Target, an ANTAR domain-containing protein from Alphaproteobacteria: MTRMVTEKALELLTQSVSDIVGSETQIADALLCAVHSGKQTDMAWARMSFDQLESGVRRKVHGRALALAESNTVH

Starting binder, a 115-residue nanobody: QLQLVESGGGLVQAGGSMRLSCAASRNIYLYRMGWHRQAPGKQRELVAKILFDTPDYADSVKGRFTISRDNTKNTVYLQMNSLKVEDTAVYYCAARPGRNSPPYWGQGTQVTVSS

Modelled complex:
Amino acid sequence: MTRMVTEKALELLTQSVSDIVGSETQIADALLCAVHSGKQTDMAWARMSFDQLESGVRRKVHGRALALAESNTVH
Amino acid sequence: QLQLVESGGGLVQAGGSMRLSCAASRNIYLYRMGWHRQAPGKQRELVAKILFDTPDYADSVKGRFTISRDNTKNTVYLQMNSLKVEDTAVYYCAARPGRNSPPYWGQGTQVTVSS
Repeated sequence: MTRMVTEKALELLTQSVSDIVGSETQIADALLCAVHSGKQTDMAWARMSFDQLESGVRRKVHGRALALAESNTVH
Repeated sequence: QLQLVESGGGLVQAGGSMRLSCAASRNIYLYRMGWHRQAPGKQRELVAKILFDTPDYADSVKGRFTISRDNTKNTVYLQMNSLKVEDTAVYYCAARPGRNSPPYWGQGTQVTVSS
């Protein structure tokens, strides 16, 4: 349950970054690679990359993640 | 280890339609999925790719081909419409985590378009 929730949250974040920032960006790749590897160092790198985004972009990503979470629960 | 199996290829008349399927051995939602093709004497080329709900297409197939996926079946589709003789090729399914990751490949399915 806890692991499944963590994986879902990371999946939503990854999709949101891909949608807002672009699928062919270093941050989208960092997130995808971190999800697949599960390594703490890859997760840390992805988090650092996310924190370097402009605050407006981070807010758009967060809003997109909420929208995706709502559509998943409506299904 | 991810395994991919293509199906749906065959012989079709120019102007016709065909749907290819790529069945995966595990969940594919977090993979960059794609279709490539290789015609005789030519290099393998990207045809279509999809990450989450965002597809992208080679210029030569835009408007004619549609990539889609069904995550409940771990399957990716390529709907090919308005087929041309130059679409004749072996079509390969590919999956990769990142843009620079080595892909997993299927064995391919032959598509032959006759005039």

The site was mostly helical. Target Glu11, Thr14, Gln15 and Ser18 lay along one helical stretch, Ser23 and Glu24 in a loop, and Asp29, Leu32, Cys33, Val35 and His36 along another helical stretch, which put acidic groups close to a nonpolar patch. The nanobody met this surface with Tyr29, Leu30, Tyr31 and Arg32 of CDR1, Lys49, Leu51 and Phe52 of CDR2, and Pro97 and Arg99 of CDR3. Residues are numbered sequentially along each chain, not by an antibody scheme.

All structures were predicted, and every binding outcome was computed from their interfaces rather than measured. Each mutant was built on, and compared with, the best design so far, called the parent.

## Mutant 1: position 97

As a variant of the starting design, p.Pro97Leu was predicted to be a weaker binder. In the parent, Pro97 of CDR3 rested against target His36. With leucine there, the nanobody could not be placed reliably on the target. Proline restricts the backbone, so its ring may have shaped the loop as well as supplying a contact.

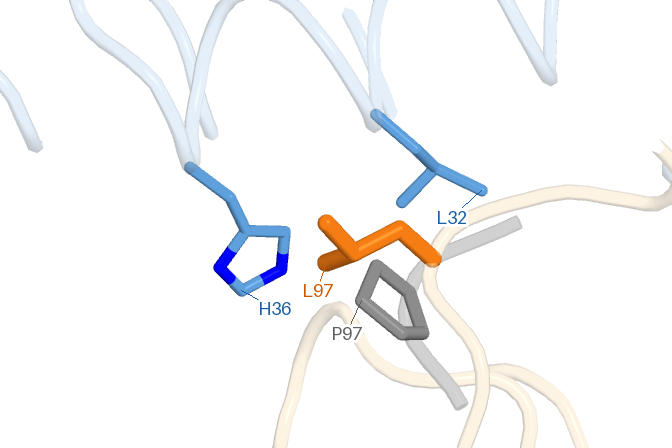
The p.Pro97Leu change beside target Leu32 and His36, with the old side chain gray, the new one orange and target residues blue. Here and below, any dashes link polar atoms that lie close in one sampled model; the discussion ignores those that don't recur across predictions.

## Mutant 2: positions 51 and 99

The p.Leu51Gln + p.Arg99Asn mutant underperformed the parent in predicted binding. Binder Leu51 had packed against target Ser23 and Leu32, while binder Arg99 had lain along target Glu24 and Asp29 and hydrogen-bonded to the Glu24 backbone. No dependable binding mode emerged. Either added polarity at 51 or shorter reach at 99 could have been responsible.

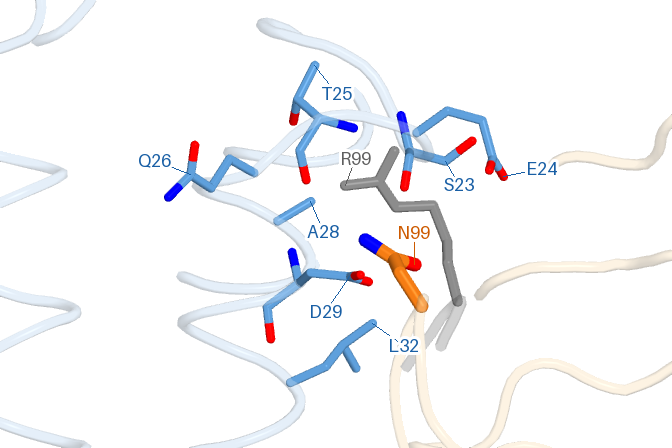
The p.Arg99Asn change, overlaid on the parent's pose, near target Glu24 and Asp29.

## Mutant 3: position 30

Next came p.Leu30Ala, which hurt predicted binding. Leu30 of CDR1 had touched target Glu11 and Val35, and its backbone had hydrogen-bonded to target His36. The mutant's placement was uncertain. Alanine offers the same backbone groups, so lost side-chain packing seemed the likelier cause.

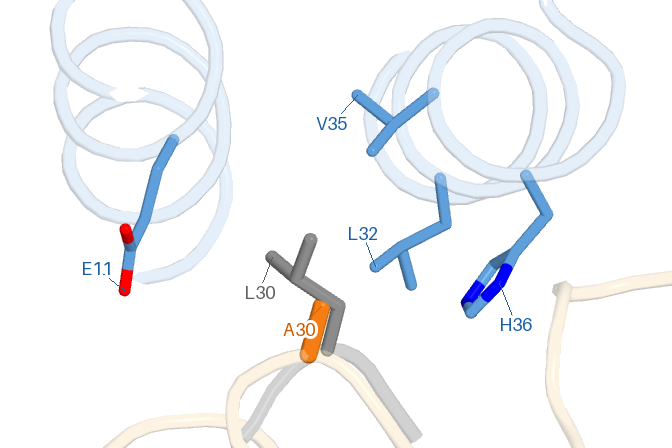
The p.Leu30Ala change, overlaid on the parent's pose, near target Glu11, Val35 and His36.

## Mutant 4: position 32

With p.Arg32Tyr, the nanobody was modelled as a weaker binder than its parent. Arg32 of CDR1 had formed salt bridges with target Glu24 and Asp29, hydrogen-bonded to the target Ser23 backbone and leaned on target Leu32. The tyrosine version gave no convincing complex. It kept bulk but lacked the positive charge that probably suited this acidic spot.

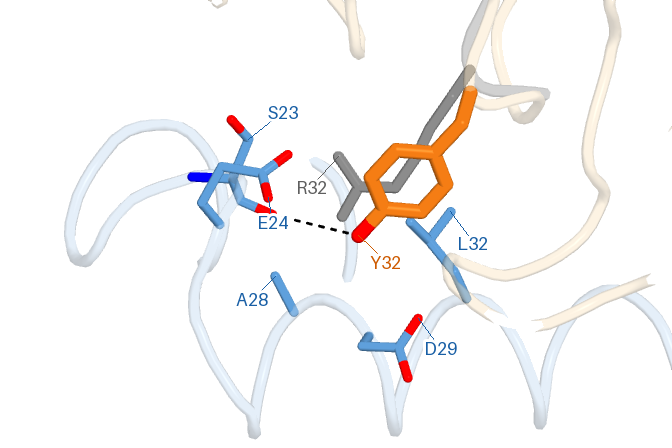
The p.Arg32Tyr change among target Ser23, Glu24, Asp29 and Leu32.

## Mutant 5: positions 32 and 97

Computed binding of p.Arg32Asn + p.Pro97His fell below the parent's. Asparagine, short and neutral, could not reproduce the salt bridges from binder Arg32 to target Glu24 and Asp29, and histidine replaced the proline ring that had met target His36. No trustworthy pose was obtained, and the two effects could not be separated.

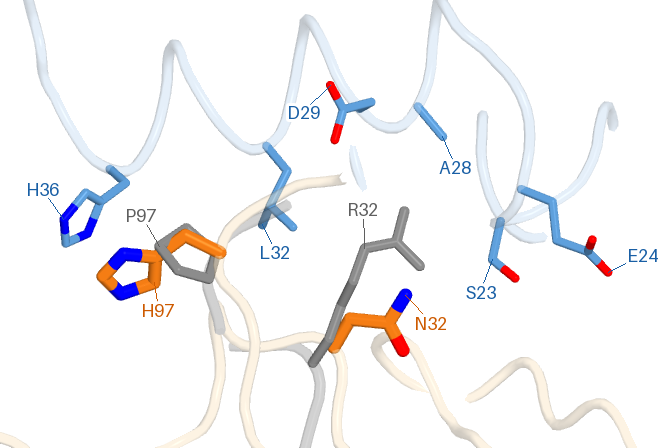
The p.Arg32Asn + p.Pro97His changes with target Glu24, Asp29 and His36.

## Mutant 6: positions 32 and 99

The next pair was p.Arg32Lys + p.Arg99Thr, and it reduced expected binding. Both binder arginines had engaged target Glu24 and Asp29, and without them the docking was unresolved. Lysine kept the charge at 32 but lacked arginine's broad hydrogen-bonding head. That may have mattered, although the short, branched threonine at 99 could equally have caused the loss.

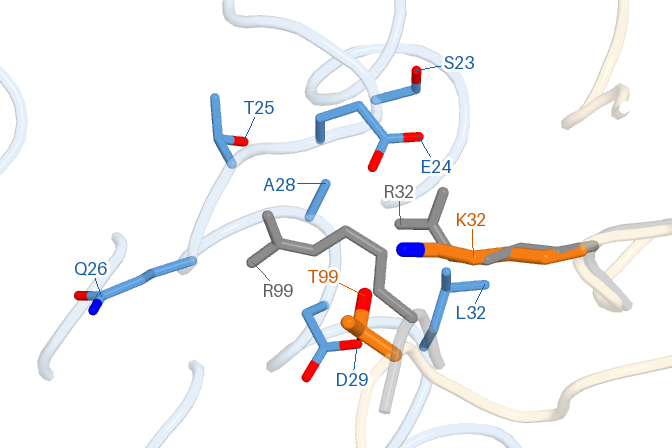
The p.Arg32Lys + p.Arg99Thr changes near target Ser23, Glu24 and Asp29.

## Mutant 7: position 98

As a variant of the parent, p.Gly98Thr was predicted to be a stronger binder. Gly98 of CDR3 had only grazed target Asp29 and Cys33, whereas threonine packed against both and against target Leu32. The small side chain probably filled unused space along the helix, and it may also have steadied the loop. This mutant became the parent.

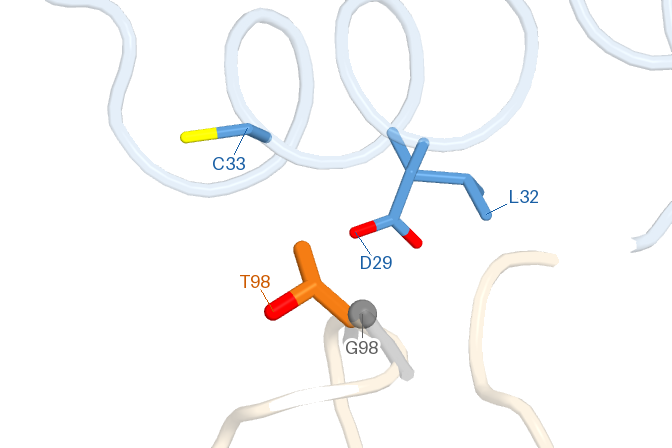
The p.Gly98Thr change against target Asp29, Leu32 and Cys33.

## Mutant 8: positions 52 and 97

The p.Phe52His + p.Pro97Asn mutant fell far short of the new parent in predicted binding. Phe52 of CDR2 had covered target Thr14, Gln15 and Ser18, and binder Pro97 had contacted target His36. The mutant found no well-defined position on the target. Both changes put polar groups where nonpolar ones had packed, a plausible cost that could not be assigned to either alone.

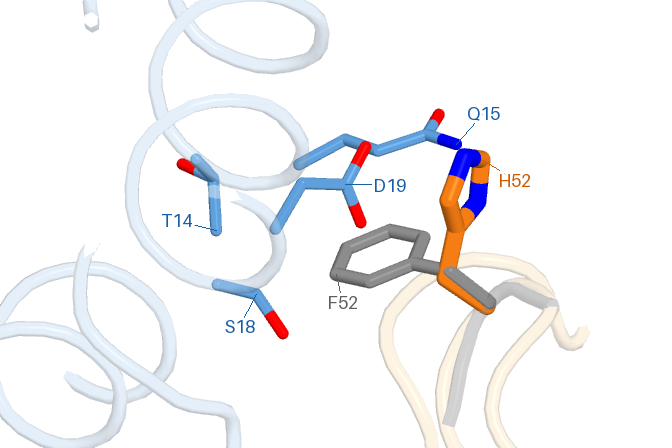
The p.Phe52His change, overlaid on the parent's pose, near target Thr14, Gln15 and Ser18.

## Mutant 9: position 52

Then came p.Phe52Lys, which greatly hurt modelled binding. The flat ring lying over target Thr14, Gln15 and Ser18 gave way to a flexible, charged chain, and no reliable complex resulted. Although those target residues are polar, their carbon atoms apparently offered a surface better matched by an aromatic face.

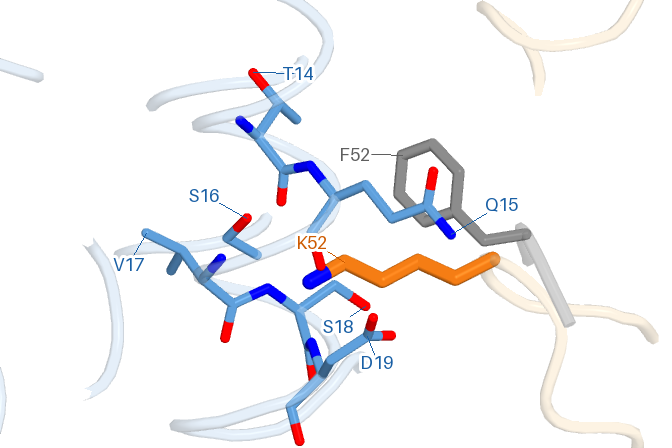
The p.Phe52Lys change, overlaid on the parent's pose, along target Thr14 to Asp19.

## Mutant 10: position 30

The p.Leu30Met mutant was computed to be a much weaker binder than the parent. In this parent, binder Leu30 sat against target Glu11, Leu32 and Val35, with its backbone bonded to target His36. Methionine is similarly hydrophobic, though longer and unbranched. Its placement was too uncertain for contacts to explain so large a drop.

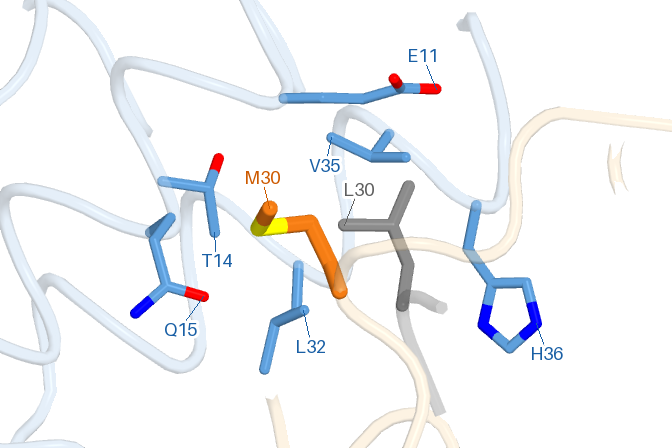
The p.Leu30Met change among target Glu11, Leu32, Val35 and His36.

## Mutant 11: position 29

In predicted binding, p.Tyr29Leu underperformed the parent by a wide margin. Tyr29 of CDR1 had hydrogen-bonded to target Gln15, which a leucine side chain cannot do. The mutant had no credible pose, but the result suggested that this position needed length and a polar tip.

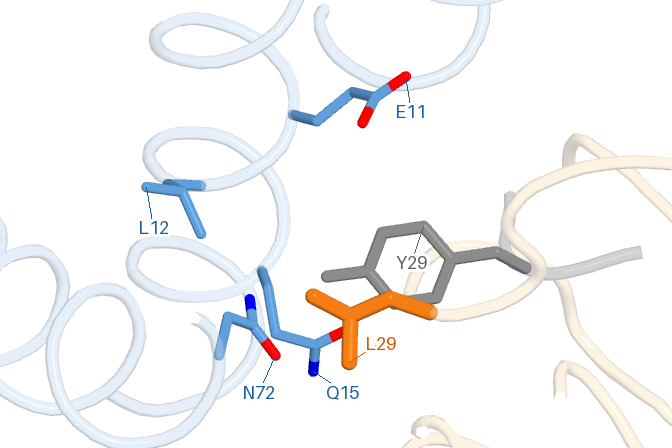
The p.Tyr29Leu change near target Glu11, Leu12 and Gln15.

## Mutant 12: position 52

The next change, p.Phe52Ser, sharply lowered expected binding. Serine was probably too small to span target Thr14, Gln15 and Ser18 as the ring had, and the binding mode was left undefined. Since serine is neutral, an added charge was not needed for a large loss here.

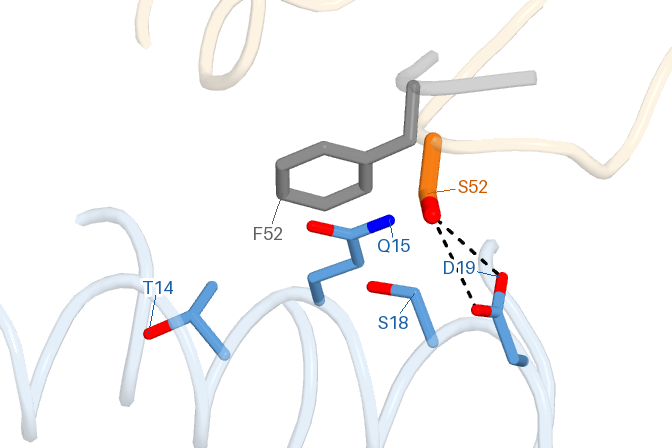
The p.Phe52Ser change facing target Thr14, Gln15 and Ser18.

## Mutant 13: positions 29 and 99

As a variant of the parent, p.Tyr29Arg + p.Arg99Leu was predicted to be a stronger binder. Binder Arg29 kept the hydrogen bond to target Gln15 and added a salt bridge to target Glu11. Binder Leu99 still packed against target Glu24 and Asp29, and its backbone still bonded to Asp29.

Position 99 gave up its hydrogen bond to the target Glu24 backbone and the salt bridge it had made with target Asp29 in the parent. Binder Arg32 also lost its salt bridge to target Glu24. A charge at 99 was evidently dispensable in this combination, though neither change could be credited alone. Both were carried forward with Thr98.

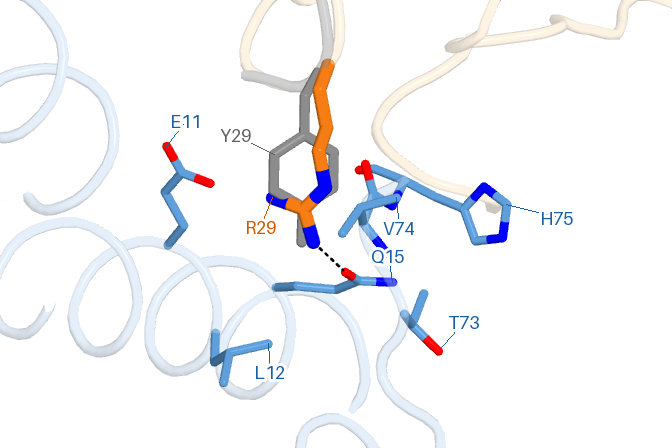
The p.Tyr29Arg change near target Glu11, Leu12 and Gln15.

## Mutant 14: positions 52 and 98

Modelled binding of p.Phe52Lys + p.Thr98Gly was far below the parent's. The pair removed the ring over target Thr14, Gln15 and Ser18 and the threonine against target Asp29, Leu32 and Cys33, leaving no dependable complex. This agreed with mutants 7 and 9, in which glycine at 98 and lysine at 52 had each been the less favored residue.

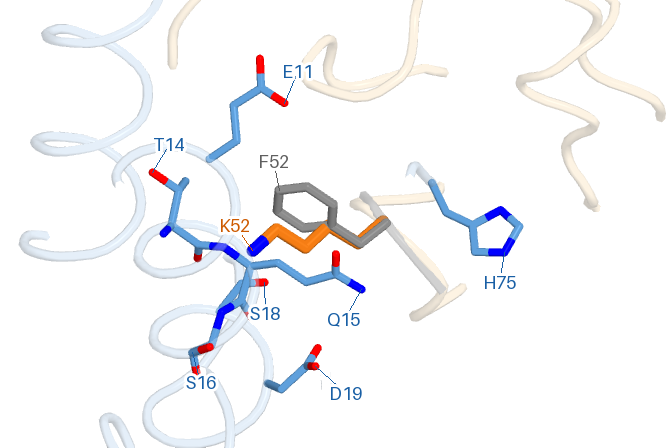
The p.Phe52Lys change, overlaid on the parent's pose, with target Thr14, Gln15 and Ser18.

## Mutant 15: position 51

Next was p.Leu51Asp, which badly hurt predicted binding. Leu51 of CDR2 had nestled against target Ser23 and Leu32, and the mutant could not be docked with confidence. Aspartate likely gave up nonpolar packing while bringing a negative charge toward target Glu24.

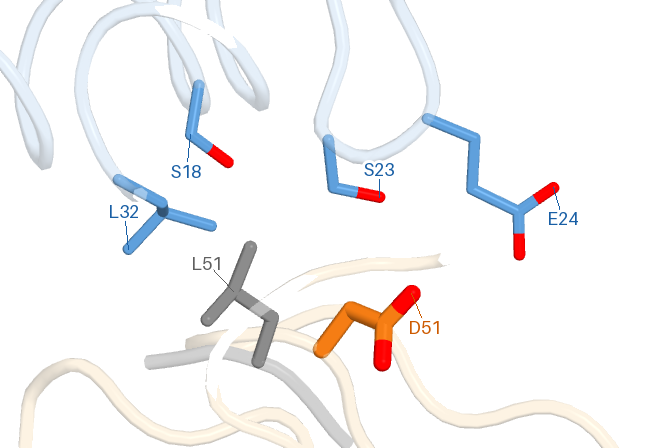
The p.Leu51Asp change near target Ser23, Glu24 and Leu32.

## Mutant 16: position 30

On the current parent, p.Leu30Met was computed to be a stronger binder. Binder Met30 retained the packing against target Glu11, Leu32 and Val35 and the backbone hydrogen bond to target His36, and it also reached target Thr14. That extra reach plausibly supplied the gain, and this mutant became the parent.

The same change had fared much worse in mutant 10, before the binder carried Arg29 and Leu99. Its value therefore depended on the background. The neighboring change at 29 may have altered how CDR1 sat, but the contacts did not establish this.

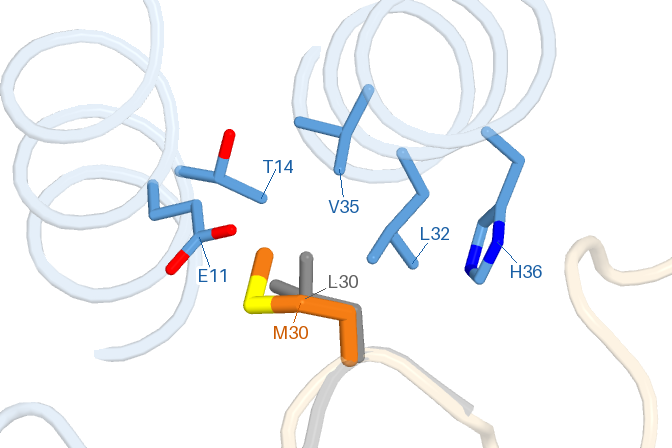
The p.Leu30Met change among target Glu11, Thr14, Leu32, Val35 and His36.

## Mutant 17: position 53

Predicted binding of p.Asp53Ser roughly paralleled the parent's. Asp53 of CDR2 had only brushed target Gln15, and serine made no consistent contact. There seemed to be little to lose at this edge of the interface. The parent was kept, with Asp53.

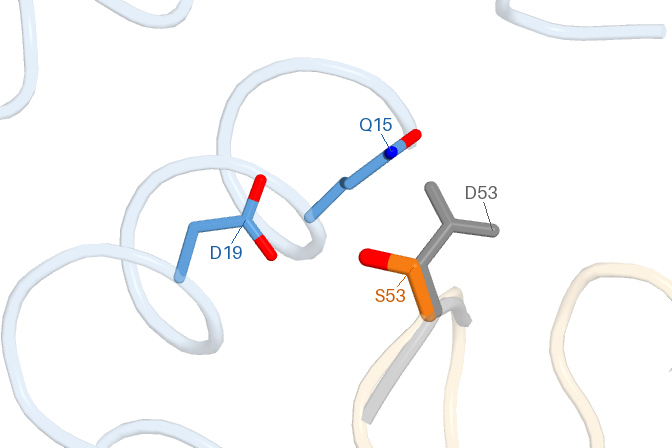
The p.Asp53Ser change near target Gln15 and Asp19.

## Mutant 18: position 52

Then came p.Phe52Thr, which greatly reduced expected binding. Threonine still touched target Gln15 but no longer packed against target Thr14 or Ser18, and binder Arg29 lost its hydrogen bond to Gln15. The phenyl ring may thus have both covered the helix and supported a neighboring polar contact.

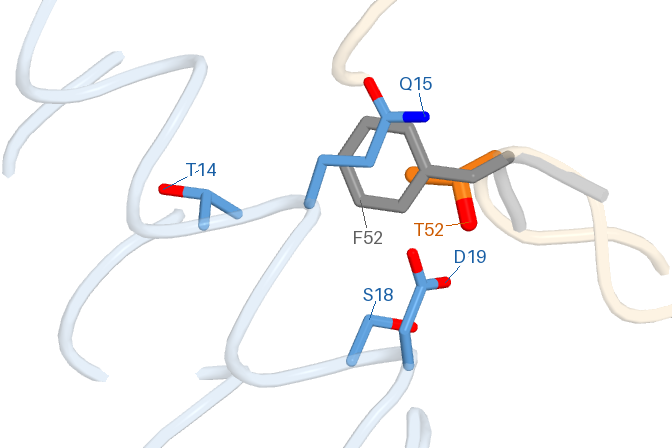
The p.Phe52Thr change facing target Thr14, Gln15 and Ser18.

## Mutant 19: positions 29 and 97

The p.Arg29Lys + p.Pro97Leu mutant was predicted to be a much weaker binder than the parent. Binder Lys29 formed a salt bridge with target Glu11, but it lost arginine's hydrogen bond to target Gln15 and sat near the like charge of target Lys8. Binder Leu97 touched target Leu32 and Cys33 as well as His36, and binder Asp53 gained a hydrogen bond to target Gln15.

Meanwhile, binder Met30 lost its backbone bond to target His36, and binder Arg32 and Thr98 both came off target Leu32. The larger leucine may have displaced its neighbors, consistent with mutant 1, although the lysine could also have contributed. Neither change was kept.

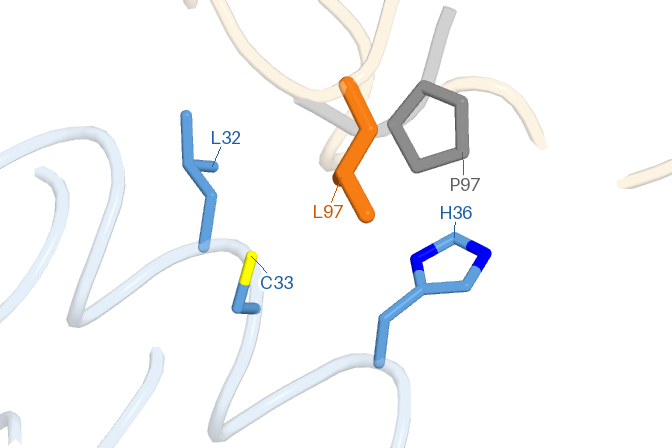
The p.Pro97Leu change against target Leu32, Cys33 and His36.

## The best design and the target's preferences

Mutant 16 was the best overall. It carried p.Tyr29Arg + p.Leu30Met + p.Gly98Thr + p.Arg99Leu, had a confidently modelled interface, and was predicted to bind far better than the start.

Final sequence: QLQLVESGGGLVQAGGSMRLSCAASRNIRMYRMGWHRQAPGKQRELVAKILFDTPDYADSVKGRFTISRDNTKNTVYLQMNSLKVEDTAVYYCAARPTLNSPPYWGQGTQVTVSS

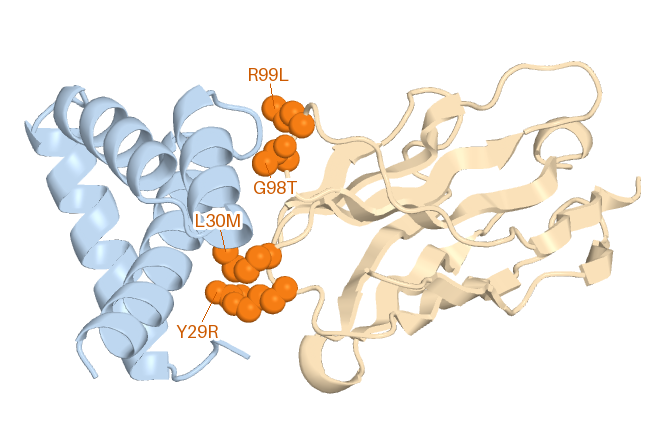
The whole final complex, with the target pale blue, the binder pale orange and the side chains that differ from the start as orange spheres.

The predictions favored close packing around target Leu32. On the binder, this meant a sizable hydrophobic residue at 30, leucine at 51 and a small side chain, threonine, in place of glycine at 98. Methionine was preferred to leucine at 30 only once Arg29 and Leu99 were present. Binder Phe52 supplied a broad aromatic face over target Thr14, Gln15 and Ser18, while binder Pro97 and the unvaried Tyr31 met target His36.

Around this packing, the predictions favored long polar side chains. Binder position 29 suited a hydrogen-bond partner for target Gln15, a bond that persisted in the final model when the salt bridge to target Glu11 did not. Binder Arg32 paired with target Asp29 and the Ser23 backbone, and the unvaried binder Lys49 paired with target Glu24. At binder position 99, leucine's packing and backbone hydrogen bond sufficed alongside Arg29.

The predictions disfavored small or charged replacements for binder Phe52, aspartate at 51, alanine at 30, leucine at 29, and every mutant that gave up Arg32 or Pro97. Added contacts did not ensure better predicted binding, and a change was best judged together with its effects on the neighboring residues.